Designing a nanobody against the chaperone FliS

How does a protein cover a greasy patch without stranding the charges beside it? That is the problem posed by this site on FliS, a bacterial flagellar secretion chaperone. Its helices present leucine, valine and tyrosine close to serines and acidic side chains, and polar groups that give up water generally need new partners. Every structure and binding outcome here is a computer prediction, and nothing has been measured at the bench.

The target is: MNYSKMLDAYSNSEKKAIVEAEDSHAMVLLLFDELIKTLRVFSQNLDPEKGNSEVRSENMSRALTIIYALQSSLDFEQGGEIAENLFRLYEYARQQVISEAKSLKAEGTLVAISSLEDIREAWVEIRSII

The starting nanobody is: QVQLQESGGGLVQAGGSLRLSCAASGRIFSNSNMGWYRQAPGKERELVATILVPGVTLYADSVRGRFTIARDNAKNTVYLQMNSLNPEDTAVYYCNAKFYDGDTIERVSYWGQGTQVTVSS

Computed backbone of the complex, before any changes:
Amino acid sequence: MNYSKMLDAYSNSEKKAIVEAEDSHAMVLLLFDELIKTLRVFSQNLDPEKGNSEVRSENMSRALTIIYALQSSLDFEQGGEIAENLFRLYEYARQQVISEAKSLKAEGTLVAISSLEDIREAWVEIRSII
Amino acid sequence: QVQLQESGGGLVQAGGSLRLSCAASGRIFSNSNMGWYRQAPGKERELVATILVPGVTLYADSVRGRFTIARDNAKNTVYLQMNSLNPEDTAVYYCNAKFYDGDTIERVSYWGQGTQVTVSS
Repeated sequence: MNYSKMLDAYSNSEKKAIVEAEDSHAMVLLLFDELIKTLRVFSQNLDPEKGNSEVRSENMSRALTIIYALQSSLDFEQGGEIAENLFRLYEYARQQVISEAKSLKAEGTLVAISSLEDIREAWVEIRSII
Repeated sequence: QVQLQESGGGLVQAGGSLRLSCAASGRIFSNSNMGWYRQAPGKERELVATILVPGVTLYADSVRGRFTIARDNAKNTVYLQMNSLNPEDTAVYYCNAKFYDGDTIERVSYWGQGTQVTVSS
């Protein structure tokens, strides 16, 4: 997956902040990195004996907010299959967070984090070429 | 013990097909992202295909449309169907599993020993 195609998967719906939108792709990348961090903290706090329930709840809410923003930003006409795959990945993460907030066991959220990290590594590699 | 066993490599003429298999232990299989990487002589190892989450895959641009990754949960096996092979696909192909230890929340990467794929013109 190349960097240009990944960026094409995000829509111009963020054009209201055009002066900041010179960094619109950088904003998506920041949200992507924050999602990974937030999911890690959520997962680390799922154990009912070792975890902090307030930290878990805060990071659940933050993760769901970030997922909504990332899913809402997708442009399926320009992004095609890449946008569809990103949507499904984000939807998987959303479903696992909701389920695991109830089960208090980190399983699918860890798979989601690993998947996001794989995409992020491909993203960084393309940037370093430039 | 955690193990990844690749099979299905070999010599094939350009335009031909091969199917690689990677068998994994049940615990690693069910809790991991599984995929295929390759390394040609003098080059760095590169991603070929990976299953990210159920129903979502990532392919290198060089193999998109020609290669298909599939996961068989009943057999704890990941396959790579390689069609329309060309000499540039010649490489050692490695099975990879990325697994989080539930206790440490650290991602660990496991690799198979690799299987040689050689495409002659």

Numbering runs sequentially along each chain, with no antibody scheme. Each variant is made from the best design so far, the incumbent, and compared with it. Changed residues always belong to the binder, and the residues they touch belong to the target.

We begin in CDR2 with L52→Y and V56→Y. L52 lies against S115 and I119, with a backbone hydrogen bond to S115, while V56 rests on N85 and R88. The pair is predicted to be very unfavorable for binding. Y52 touches S115 and D118 without that bond, Y56 touches N85 and I119, and the binder's N33 loses its bond to S114. Two rings may be too bulky here.

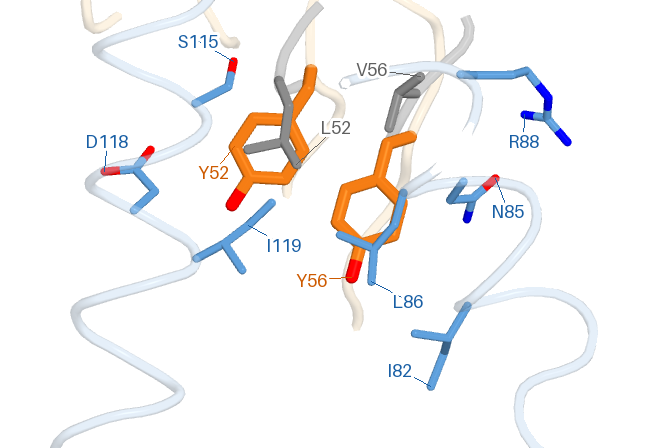
L52→Y and V56→Y near target N85, R88, S115, D118 and I119, with old side chains gray, new ones orange and target residues blue. These views use one predicted model apiece and draw its polar contacts as dashes; a bond that most other predictions lack is treated as absent in the text.

Next come N31→H in CDR1 and Y100→K in CDR3. N31 only grazes V111, whereas Y100 covers L110, I113 and S114 and hydrogen-bonds to R40 and E117. We can expect much weaker binding. The model cannot place this variant reliably, so there are no contacts to read. Losing the tyrosine is a plausible cause, though the changes cannot be separated.

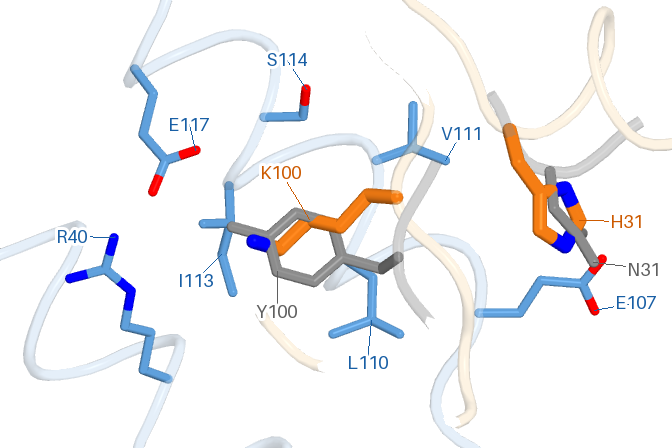
Y100→K and N31→H near target R40, L110, V111, I113, S114 and E117.

Now consider R107→H, in CDR3. The arginine hydrogen-bonds to S114 and forms salt bridges with E117, D118 and E121. The computed verdict is a heavy loss. Histidine keeps only E117 as a partner. Shorter and mostly uncharged, it probably cannot serve the whole acidic cluster.

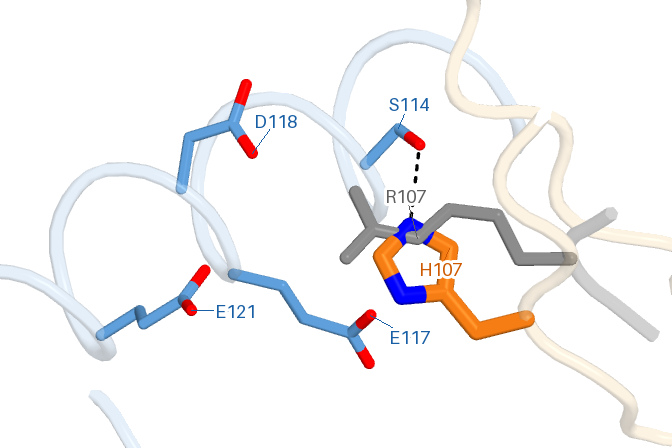
R107→H near target S114, E117, D118 and E121.

The next variant combines N33→I and V53→T. N33, in CDR1, hydrogen-bonds to S114 and S115, and V53, in CDR2, sits against L89, Y92 and V111. Predicted affinity is lower than the incumbent's. I33 touches S114 and D118 but makes no hydrogen bonds, while T53 brings a hydroxyl among valine's largely nonpolar neighbors. Either mismatch could be costly.

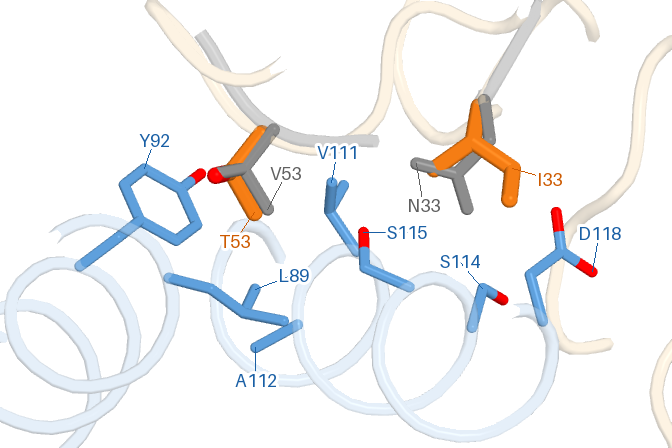
V53→T and N33→I near target L89, Y92, V111, S114, S115 and D118.

Take L52→V, at the leucine that touches S115 and I119. This change is predicted to be favorable for binding, and the variant becomes the incumbent. V52 lies against S115 and D118. Elsewhere, the binder's N31 settles on V111, N33 bonds to D118, and P54 takes over L89 from V53, although a framework salt bridge to E81 goes. A smaller side chain may let the loops seat better.

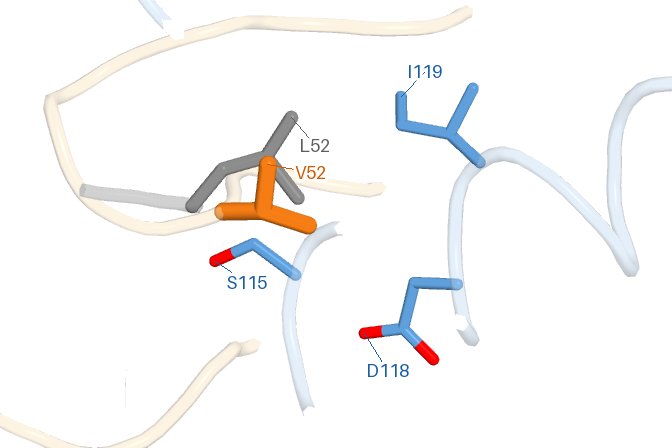
L52→V near target S115, D118 and I119.

With V52 in place, we try V53→G and P54→L. V53 now touches Y92 and V111, its backbone bonded to S115, and P54 rests on L89 and Y92. There is reason to expect far weaker binding. Leucine retains proline's partners, but glycine merely brushes S115. Lost packing and a floppier loop are both likely costs.

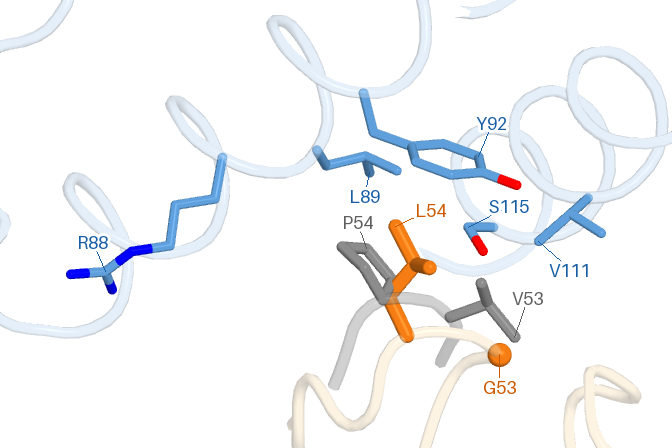
P54→L and V53→G near target L89, Y92, V111 and S115.

Then come V53→Y and R107→D, replacing the valine on Y92 and V111 and the arginine paired with E117, D118 and E121. The prediction is a large loss. No dependable arrangement of the complex emerges. Aspartate would face like charges, and tyrosine might crowd the loop.

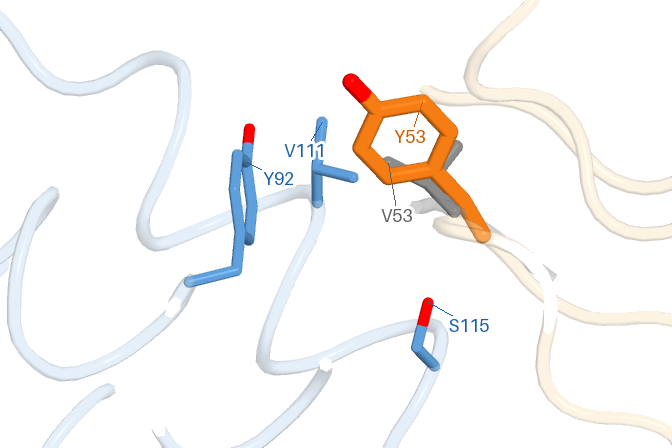
V53→Y near target Y92, V111 and S115.

At the same positions, with the same starting contacts, we have V53→N and R107→N. Modelled affinity falls far below the incumbent's. N53 keeps V111 and the S115 bond but leaves Y92, and N107 only bonds to S114. The binder's K98 also loses its salt bridge to D118, so uncompensated acids may explain the result.

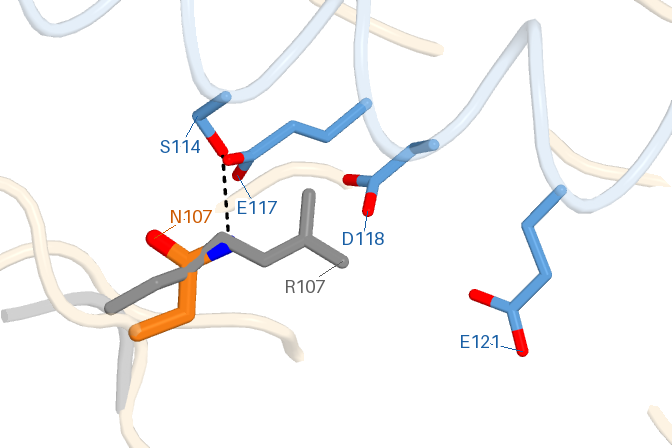
R107→N near target S114, E117, D118 and E121.

That valine and that arginine are next changed by V53→P and R107→Y. The combination is predicted to be strongly unfavorable. P53 keeps V111 and the S115 bond. Y107 touches S114 and hydrogen-bonds to D118 but cannot form salt bridges, and the binder's N33 loses its bonds to both serines. The missing charge is again a suspect.

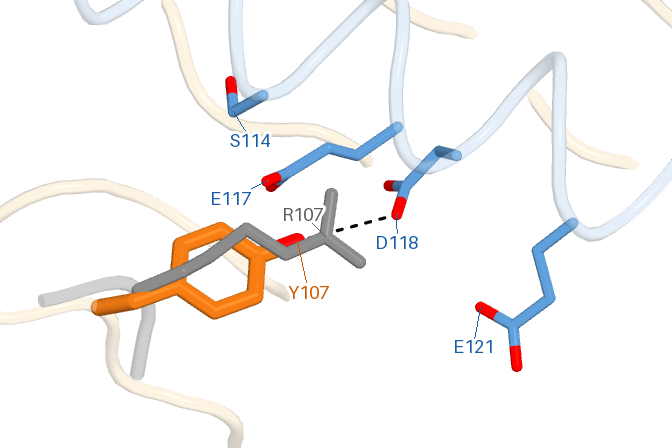
R107→Y near target S114, E117, D118 and E121.

Turn to L58→V and F99→R. L58, in CDR2, leans on I119, while F99, in CDR3, has no consistent partner. We can expect stronger binding, and this becomes the incumbent. V58 only skims I119 and A122, and R99 still has no lasting contact. The binder's N31 gains a bond to E107 and P54 reaches R88, but other bonds disappear, and the contacts do not clearly explain the gain.

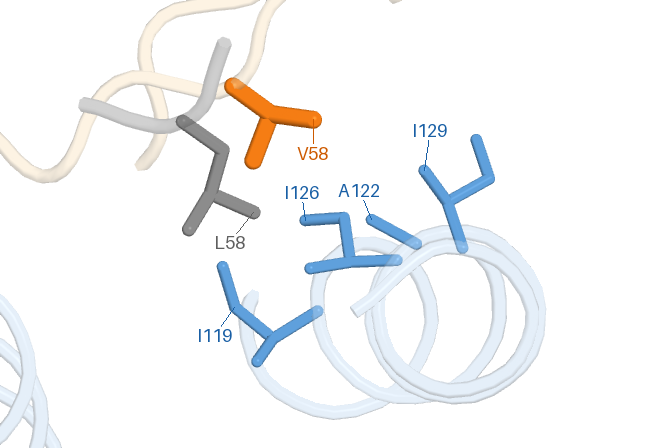
L58→V near target I119, A122, I126 and I129.

Carrying V52, V58 and R99, we make P54→Y and I105→E. P54 touches R88, L89 and Y92, and the backbone of I105, in CDR3, bonds to R40. The computed verdict is a loss. Y54 spreads across L89, Y92, V111 and S115, and E105 bonds to Q44, but the binder's V53 loses Y92 and its S115 bond. The ring may displace its neighbor.

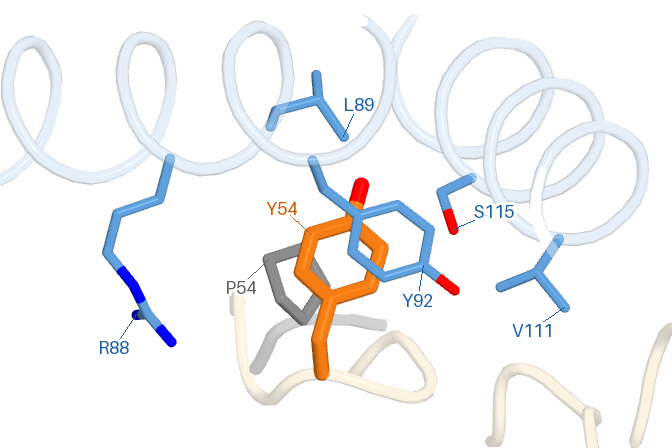
P54→Y near target R88, L89, Y92, V111 and S115.

Now take N33→Y and P54→E, at the asparagine bonded to S114 and S115 and the proline on R88, L89 and Y92. Predicted affinity is much lower. The model finds no convincing placement. Bulk against the serines, or a charge beside L89, could be responsible.

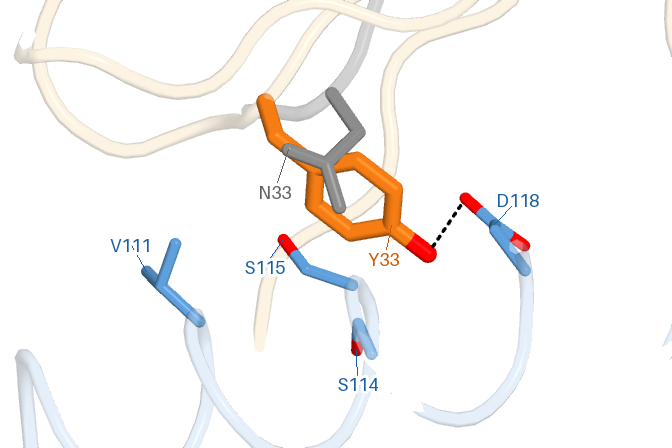
N33→Y near target V111, S114, S115 and D118.

G55→E alters a CDR2 glycine that hardly reaches R88. It is predicted to be roughly neutral for binding, and the incumbent stays. Glutamate also just grazes R88. Opposite charges nearby evidently need not make a salt bridge.

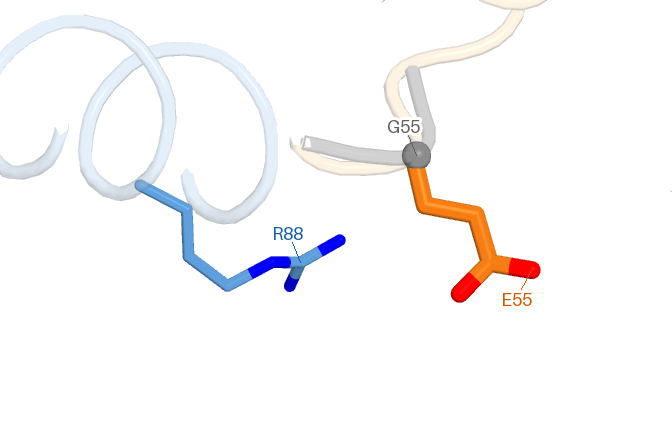
G55→E near target R88.

Next are T50→Y and Y100→W. T50, in CDR2, lightly touches D118, while Y100 covers L110, I113 and S114 and bonds to R40 and E117. There is reason to expect weaker binding. Y50 presses on D118, but W100 retains only L110. Tryptophan lacks the hydroxyl and may fit this surface poorly, though Y50 could share the blame.

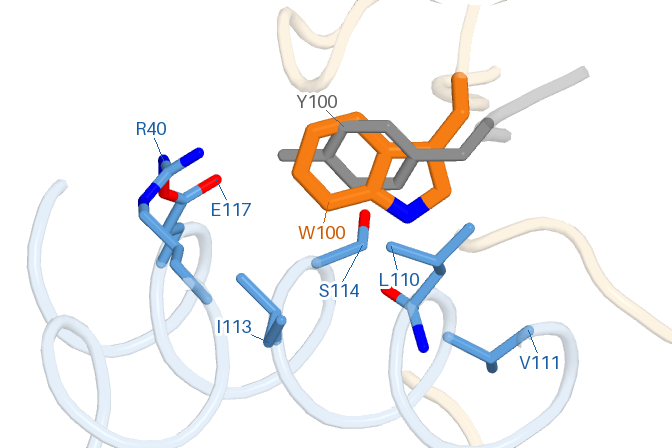
Y100→W near target R40, L110, I113, S114 and E117.

Consider K98→L and R107→K, both in CDR3. K98 now only brushes S114 and D118, while R107 hydrogen-bonds to S114 and pairs with E117 and D118. The model's verdict is a steep loss. L98 stays marginal, and K107 keeps the salt bridges but loses the hydrogen bonds to S114. Charge alone may be insufficient at 107, although removing the charge at 98 could also matter.

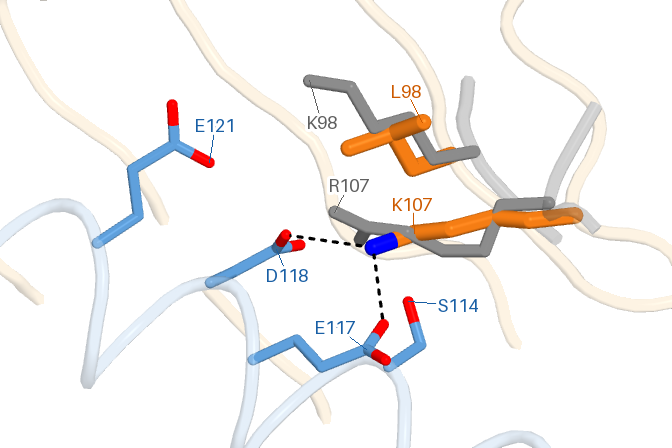
R107→K and K98→L near target S114, E117, D118 and E121.

With N33→S and G55→T, we change the asparagine bonded to S114 and S115 and the glycine near R88. Computed affinity drops sharply. S33 bonds to D118 in place of the serines, and T55 has no stable partner. Serine may be too short to reach them, or branched threonine may strain the loop.

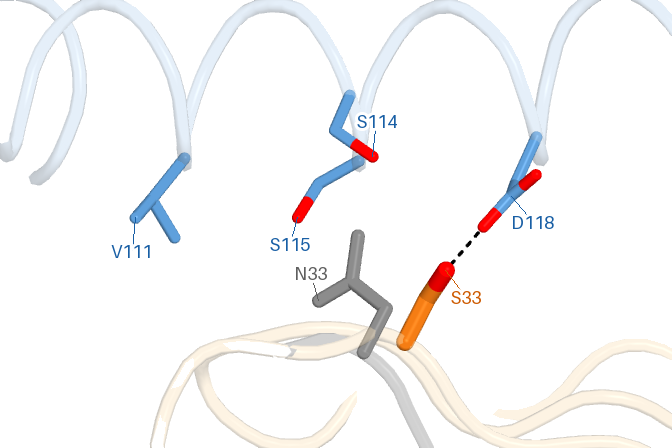
N33→S near target S114, S115 and D118.

Now pair V53→P with I105→Y. V53 touches Y92 and V111 and bonds to S115, while I105 offers a backbone bond to R40. The pair is predicted to be favorable, giving a new incumbent. P53 keeps V111 and the S115 bond. Y105 lies across S43, Q44, A106 and L110 and hydrogen-bonds to the S43 backbone. That broader footprint is an appealing explanation, but neither change is tested alone. Proline's presence here also suggests that R107→Y was the liability in their earlier pairing.

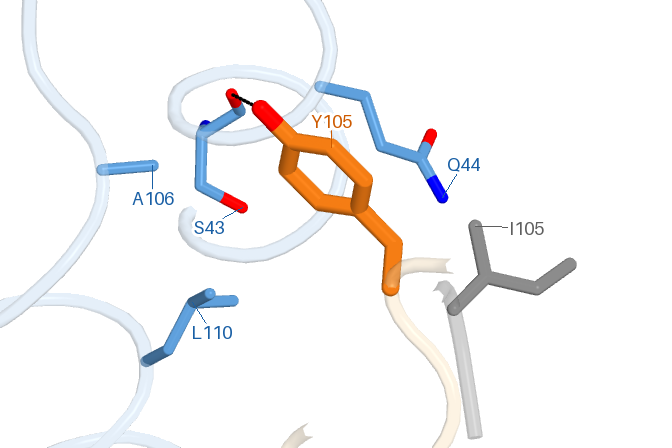
I105→Y near target S43, Q44, A106 and L110.

This is the best design overall. It carries L52→V, V53→P, L58→V, F99→R and I105→Y, and is predicted to bind far better than the start, with a confidently modelled interface.

Its sequence is: QVQLQESGGGLVQAGGSLRLSCAASGRIFSNSNMGWYRQAPGKERELVATIVPPGVTVYADSVRGRFTIARDNAKNTVYLQMNSLNPEDTAVYYCNAKRYDGDTYERVSYWGQGTQVTVSS

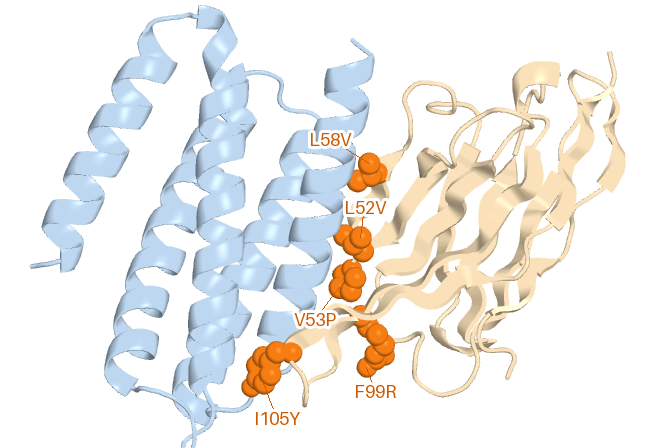
The final complex, with the target pale blue, the binder pale orange and the side chains that differ from the start as orange spheres.

So what does FliS want? The predictions favor arginine at binder position 107, combining salt bridges to E117 and D118 with hydrogen bonds to S114, and supported by K98 against D118 and E121. They favor tyrosine at 100, over L110 and I113 with a bond to E117, and at 105, across S43, Q44, A106 and L110. At 33 they favor asparagine, a compact polar partner for S114 and D118.

In CDR2, they favor compact nonpolar side chains: valine at 52 against S115 and I119, proline at 53 on V111, and proline at 54 on L89 and Y92. They argue against replacing R107, Y100 or N33, and against aromatic bulk in CDR2 or polar side chains at 53. Most of those warnings come from paired changes, so the firmest predicted lessons are the ones seen in isolation: valine over leucine at 52, and arginine over histidine at 107.